# Side chains at the interface of a nanobody and a PadR regulator

A tryptophan on a β-strand offers a binder both a broad ring to lean against and an NH to hydrogen-bond with. One such residue lay within the site studied here, on a PadR family transcriptional regulator from Alphaproteobacteria. Nothing was measured experimentally: all structures and binding effects are computational predictions.

Target sequence: MTRTRVPSPQTKKILSALLDEGDRGDYGYELIRRLGIKSGTLYPILMRLADQGFMEAEWRDPSPPGRPPRQVYRLTARGVELARQNPPELGRNVRASTGPATA

Starting nanobody (VHH): EVQLVESGGGLVQAGGSLRLSCVASGIPIEYDSVAWYRQPPGNERDWVATIHLRSSPYADSVKGRFTVSRDNAKNTLYLQMNSLEPEDTATYYCWDFDRDIWGQGTLVTVSS

Here is the predicted structure of the unmutated complex.
């Protein structure tokens, strides 16, 4: 259940970014911009996460007619679990290192 | 010289079918969000359909009649339009959301 291959550093960053957004999710173009990841890197990872049941996409459009819907990505419950088990590499700093900080 | 070029428009009778093409040059569109829009004469552009990865939402007015698809080997987006109605008369554009690039448009005229 939990013994998937260790996610790549880029996958960990994507998981962390989606974890931060929660049920709201995030747009692909925002992920690209915020994380500095190219579309040719981001979307294969998102598709793999979707195939593995960790992520899902939803078309969301709060706009009136004439504006395009955009796809929003968010973690499934299994994806949240994966993200929590695989935090990104040290962003270090004064992250109050107390919880896993016993580590 | 990134370009999107639409083709396949023309005159068709109501109830007929057309397939539009949007050929992308200078960029691969496989991972892009690309949409079809249409602009009826004297009106604003209206969204028609989008394709992104494996998902393709449609405007209510075209659901069941229009189908969008993509051929990655040809770097081409298609819009299959069936059961055409006079209200479908418009210039049809493709738009790459991620790059903010529009094609020049192809005119579809549906006569009654």

Residues are numbered sequentially along each chain, without an antibody numbering scheme. The nanobody's CDR2 loop met the target's strand residues W59, Q71 and Y73 and helix residues Y43, M47 and D51. CDR1 also reached Y43, while CDR3 and the framework met the target loop around P68.

Every swap was in the binder. Each variant was compared with the working design, meaning the best so far, initially the starting nanobody.

## P57F

The binder's P57, in CDR2, rested against the target's W59. After P57F, the binder was predicted to bind more loosely. It could not be placed reliably on the target, so any reason is tentative, but phenylalanine may have been too bulky here.

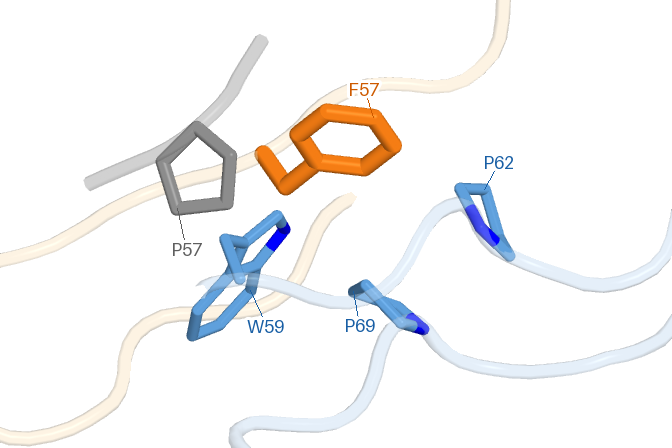
P57F near the target's W59 and P69, with the old side chain gray, the new one orange and target residues blue. Only one of the repeated predictions is pictured each time, with dashes for its possible hydrogen bonds; the text follows the consensus of the predictions, so the two can differ.

## R54F

R54 in CDR2 formed a salt bridge with the target's D51. The R54F variant was expected to bind worse, and its position on the target was uncertain. Phenylalanine has no charge to pair with aspartate, a plausible cause.

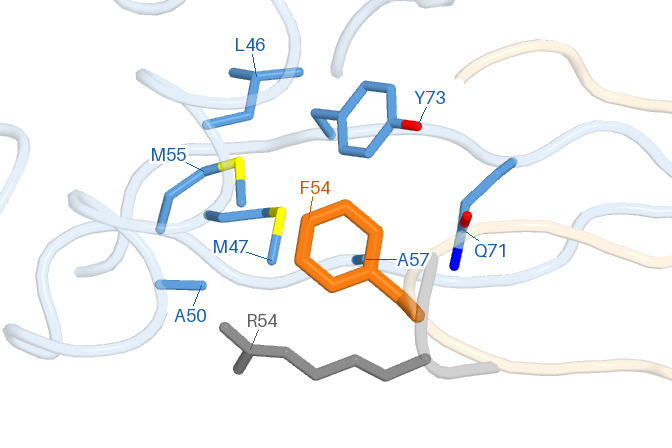
R54F near the target's M47, A50 and Y73.

## L53R and F97L

L53 in CDR2 lay against the target's Y43 and M47, and F97 in CDR3 against its P68 and R70. The predicted outlook for swapping both was negative. No dependable complex emerged. A charge may have suited the greasy Y43–M47 patch poorly, but this variant alone could not separate the swaps.

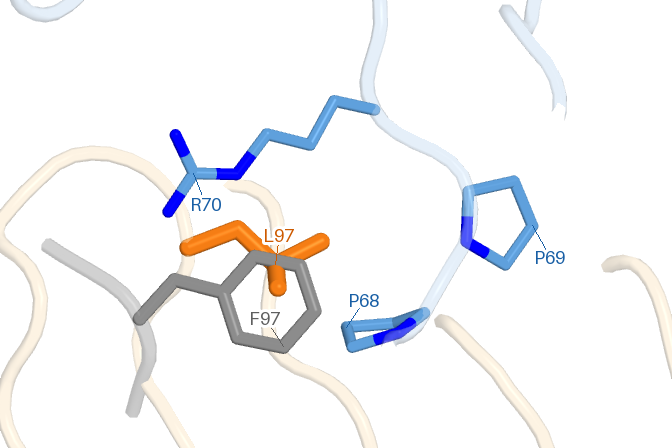
F97L beside the target's P68, P69 and R70.

## R54L and D98E

R54 paired with the target's D51, while D98 in CDR3 only grazed the target's Y43. After both swaps, modelled binding was looser, with no clear docking arrangement. Leucine, like phenylalanine, could not keep the salt bridge, though the longer acid at 98 may also have mattered.

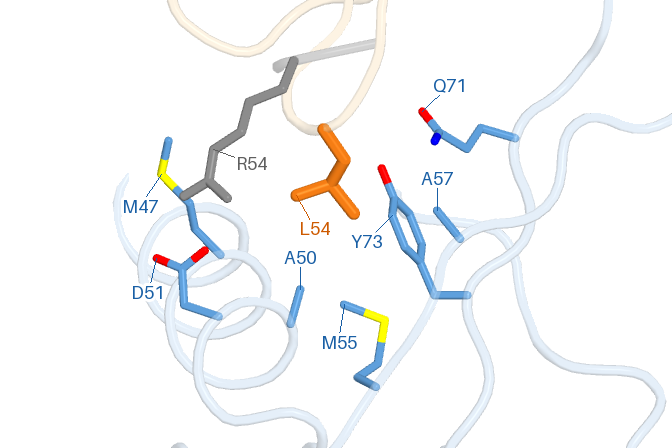
R54L near the target's M47 and D51.

## S55G

S55 in CDR2 both touched the target's W59 and hydrogen-bonded to it. The S55G variant was predicted to bind worse, and its placement was unresolved. Glycine lacks the hydroxyl and makes a backbone more flexible, and either could have unsettled the loop.

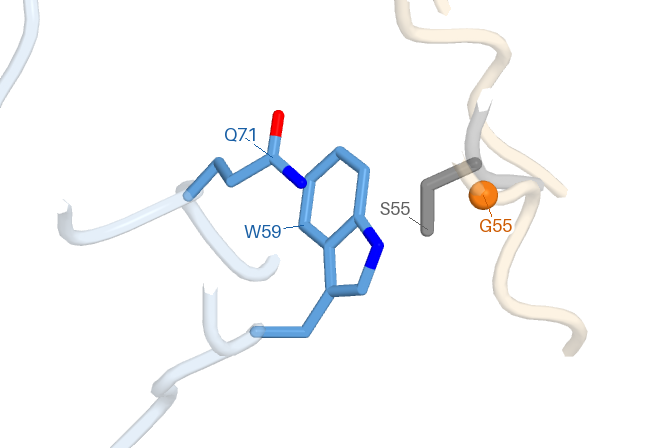
S55G near the target's W59 and Q71, with the variant laid onto the earlier design's pose.

## L53I and F97R

L53 covered the target's Y43 and M47, and F97 its P68 and R70. For this pair, the computed outlook was negative, without a trustworthy pose. Isoleucine branches closer to the backbone than leucine, and the new arginine might have been repelled by the target's R70. Neither effect was isolated.

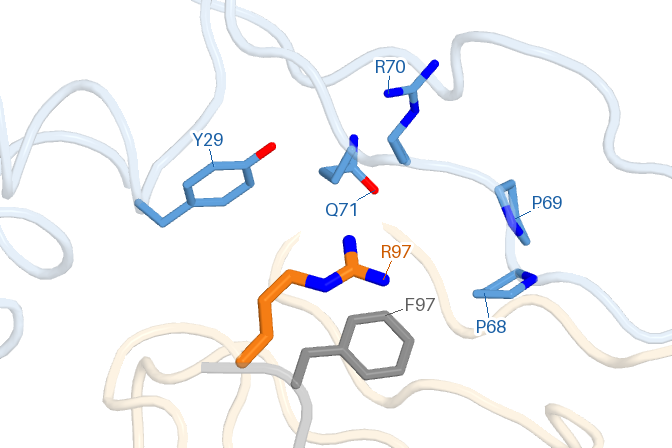
F97R near the target's P68 and R70.

## T50L and R54I

T50 in CDR2 sat against the target's W59, and R54 bridged to its D51. After these swaps, the binder was expected to hold more loosely, and the complex was poorly defined. Crowding at 50 was possible, but every hydrophobic replacement of R54 had now accompanied a loss, suggesting that its charge mattered.

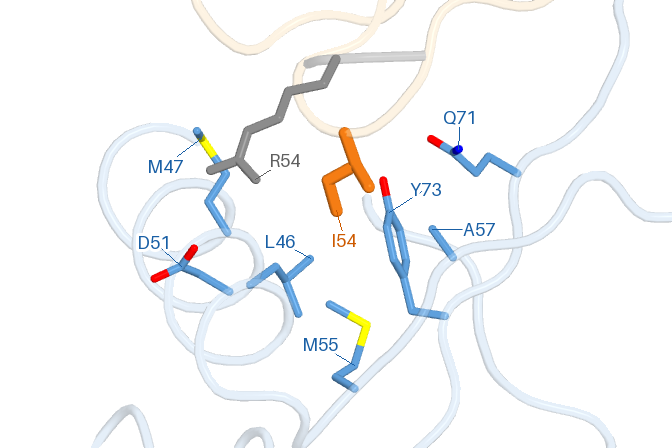
R54I near the target's M47 and D51.

## L53H

L53 made nonpolar contact with the target's Y43 and M47. The L53H variant bound worse in the prediction and found no convincing position. A flat, polar imidazole probably matched this patch less well than leucine did.

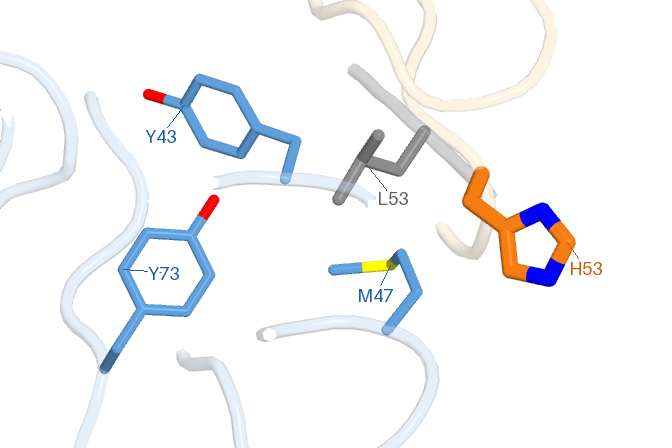
L53H beside the target's Y43, M47 and Y73.

## F97L

F97, lying against the target's P68 and R70, was now swapped alone. The predicted outlook was strongly positive, and this variant became the working design.

Leucine kept both neighbors. In addition, the binder's W95 reached the target's R67, and its D98 formed a salt bridge with the target's R70. The smaller side chain may have let CDR3 settle closer. In hindsight, L53R was the likely liability when paired with this swap.

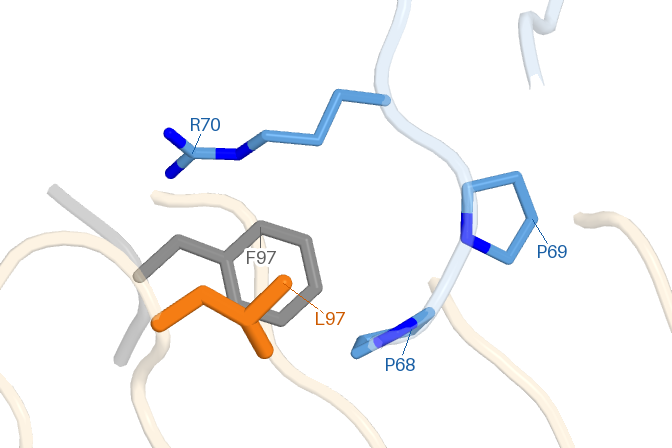
F97L against the target's P68, P69 and R70.

## R99A

R99 in CDR3 had no lasting contact with the target. After R99A, the binder was predicted to bind more loosely. Alanine made no steady contact either, and the binder's W95 lost the target's R67. An indirect effect on loop shape was possible, but the contacts gave no firm explanation.

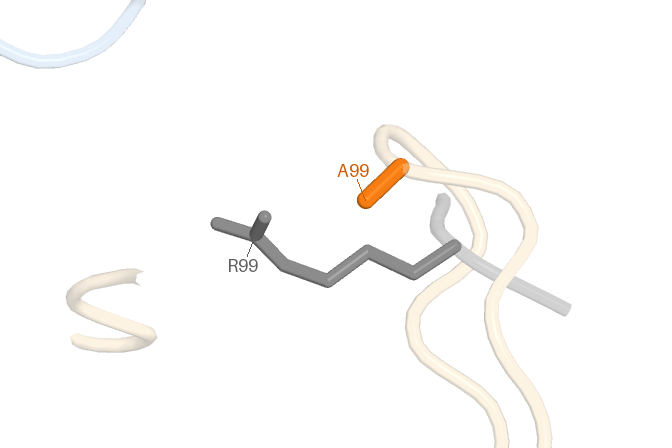
R99A, with no target residue close enough to be drawn.

## S55M

S55 lay against the target's W59 and shared a hydrogen bond with it. The S55M variant was computed to bind far worse. Methionine met the target's A57 and Q71 instead, and the binder's W95 again lost the target's R67. Together with S55G, this suggested that the position needed a small hydrogen-bonding side chain.

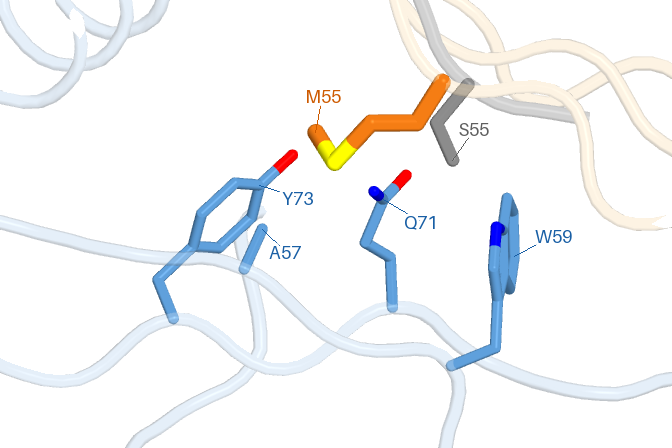
S55M among the target's A57, W59, Q71 and Y73.

## Y31L and P57V

Y31 in CDR1 spanned the target's S39, G40, Y43 and P44, while P57 touched its W59 and P69. The modelled outlook was positive, and both swaps entered the working design.

Leucine retained only the target's Y43, valine kept proline's partners, and the binder's H52 gained a hydrogen bond to the target's Q71. Valine may have eased the CDR2 backbone, though the pair could not establish which swap helped.

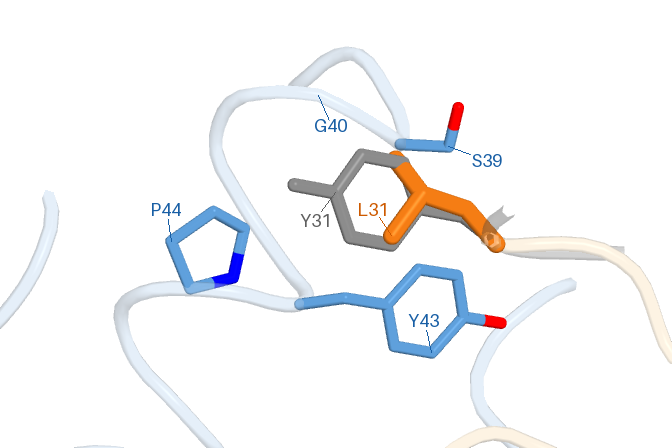
Y31L beside the target's S39, G40, Y43 and P44.

## V57P

V57 contacted the target's W59 and P69. After V57P, predicted binding was far looser, and the binder had no reliable placement. This isolated reversal supported valine's part in the preceding gain. Proline restricts the backbone and lacks an amide NH, which may have disfavored the loop shape needed here.

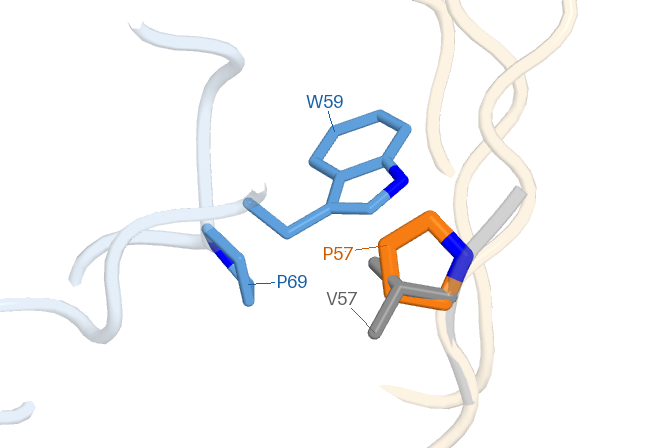
V57P near the target's W59 and P69, with the variant laid onto the earlier design's pose.

## S33V and L97I

S33 in CDR1 brushed the target's R70, and L97 lay against its P68 and R70. The double variant was expected to bind far worse. Neither new residue held on to R70, although isoleucine kept P68. The binder's framework Y37 also lost a hydrogen bond to the backbone of the target's G66. The missing hydroxyl, the altered branching or both could have been responsible.

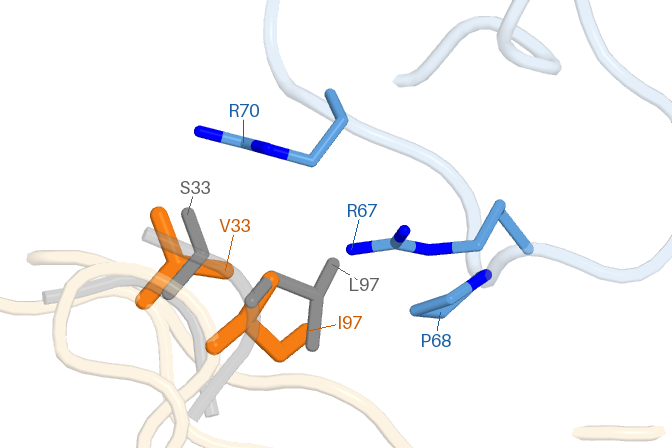
L97I and S33V near the target's R67, P68 and R70.

## S33Y, L53F and W95V

S33 skimmed the target's R70, L53 met its Y43 and M47, and W95 in CDR3 rested on its P68. The computed outlook was strongly negative.

Tyrosine reached the target's Y43, W59, R70 and Q71, hydrogen-bonding to Y73 and the Q71 backbone. Phenylalanine shifted to the target's L46, M47 and Y73, while valine made no steady contact. The binder's Y37, R54 and L97 lost their contacts with the target's G66, M47 and R70, respectively. The new contacts apparently could not repay a weaker grip on the target loop.

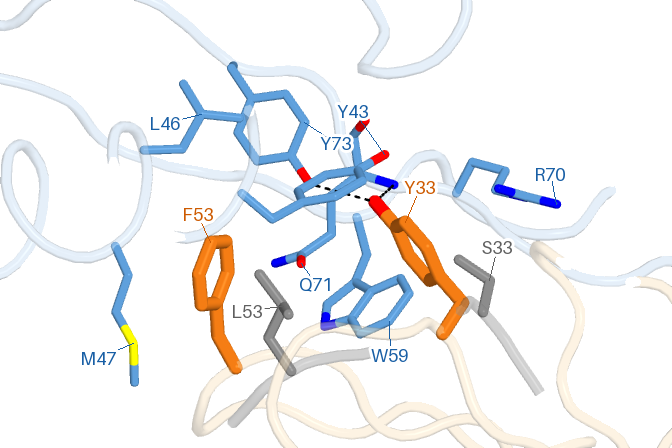
L53F and S33Y among the target's Y43, M47, W59, Q71 and Y73.

## H52F, V57F and L97D

H52 in CDR2 nestled among the target's Y43, W59 and Q71, hydrogen-bonding to Q71 and Y73. V57 touched the target's W59 and P69, and L97 its P68 and R70. After all three swaps, the binder was predicted to bind far more loosely, with no credible pose. Lost hydrogen bonds at 52, bulk at 57 and a charge beside the target's P68 were all plausible causes.

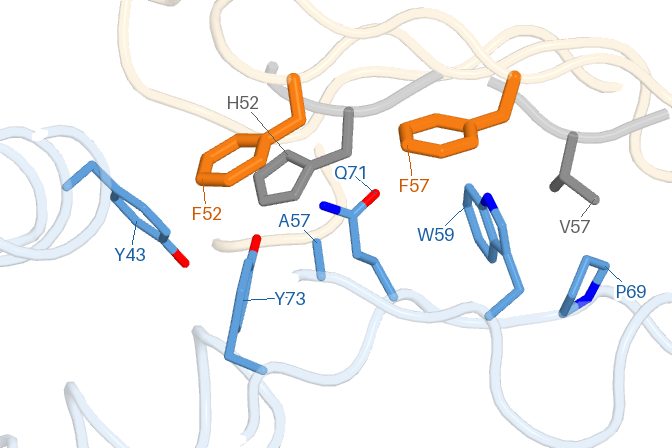
H52F and V57F near the target's Y43, W59, P69, Q71 and Y73.

## E30R

E30 in CDR1 made no persistent target contact. The E30R variant bound far worse in the model. Arginine only skirted the target's Y43 and P44, yet the interface rearranged. The binder's D32 and D98 took up contact with the target's Y43, and L31 lost it. Both the H52 hydrogen bond to the target's Q71 and the D98 salt bridge to its R70 disappeared. Reversing a peripheral charge seemed to have shifted the whole fit.

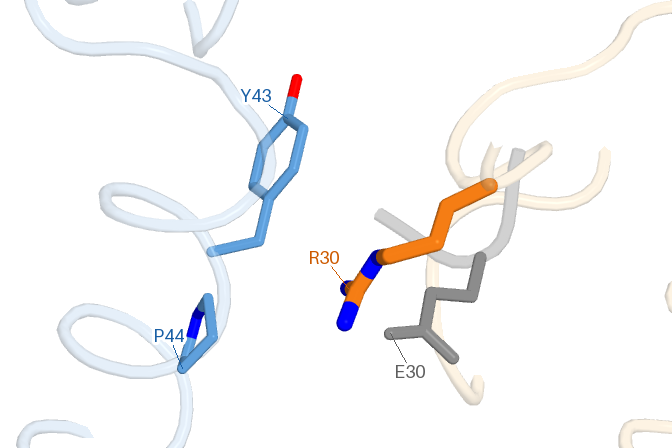
E30R near the target's Y43 and P44, with the old binder laid onto the new pose.

## L31Y, S56T and V57P

L31 touched the target's Y43, S56 in CDR2 grazed its W59, and V57 met its W59 and P69. The predicted outlook was strongly negative. Tyrosine regained the target's S39, G40 and P44, and threonine and proline kept their predecessors' contacts, but the binder's H52 lost its hydrogen bond to the target's Q71. Proline was the main suspect, given its effect alone.

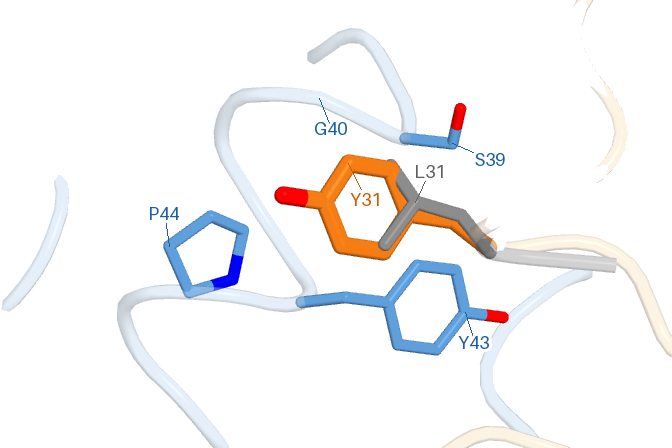
L31Y beside the target's S39, G40, Y43 and P44.

## L31Y, I51T and R99A

L31 contacted the target's Y43, I51 in CDR2 lightly touched its W59, and R99 had no steady partner. After these swaps, the binder was predicted to bind tighter, and all three were kept.

Tyrosine again spread across the target's S39, G40, Y43 and P44, while threonine stayed marginal and alanine remained out of contact. Broader helix coverage may have helped, but no swap could be credited separately, and R99A alone had been unfavorable in an earlier background.

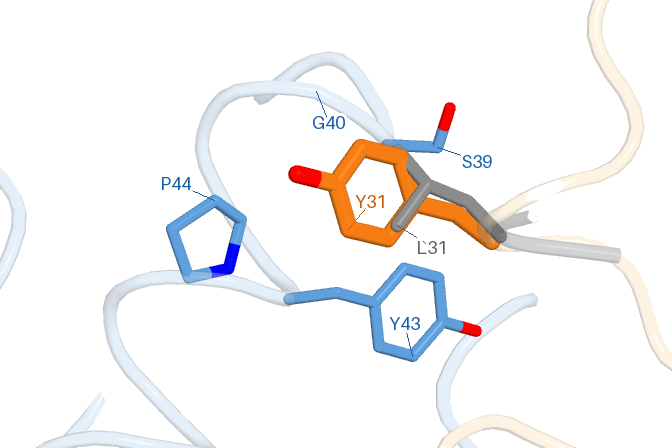
L31Y against the target's S39, G40, Y43 and P44.

## The resulting design

This last variant was the best overall. It differed from the start by I51T, P57V, F97L and R99A, and was predicted to bind far better, with a confidently modelled interface.

Final sequence: EVQLVESGGGLVQAGGSLRLSCVASGIPIEYDSVAWYRQPPGNERDWVATTHLRSSVYADSVKGRFTVSRDNAKNTLYLQMNSLEPEDTATYYCWDLDADIWGQGTLVTVSS

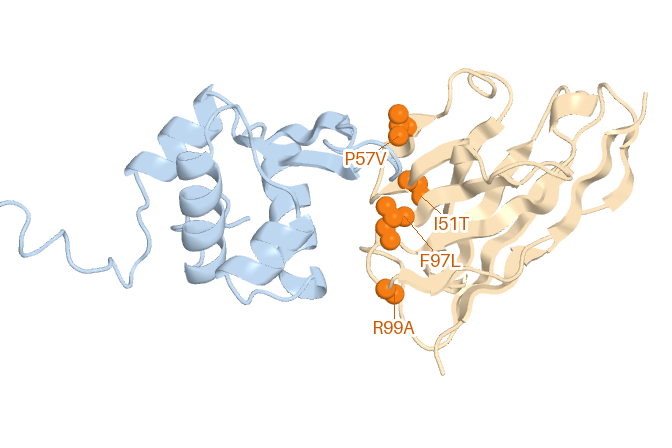
The whole final complex, with the target pale blue, the binder pale orange and side chains that differ from the start as orange spheres.

## What this target wants from a binder

Around the target's W59, the predictions favored a small hydrogen-bonding serine at binder position 55 and a compact valine at 57. The binder's T50 and H52 completed this patch, with H52 hydrogen-bonding to the target's Y73. Along the target's helices, they favored leucine at 53 against Y43 and M47, and a positive arginine at 54 opposite D51. Tyrosine at 31 covered more helix than leucine, though its benefit was never isolated.

At the target's P68 loop, the clearest predicted gain came from leucine rather than phenylalanine at 97. The binder's aromatic Y37, W47 and W95 surrounded that proline, while its D98 and S33 supplied polar partners for the target's R70.

The predictions argued against proline or phenylalanine at 57, glycine or methionine at 55, polar residues at 53, hydrophobic residues at 54 and arginine at 30. They favored keeping the hold on helix, strand and loop together over adding contacts in one place at the expense of another.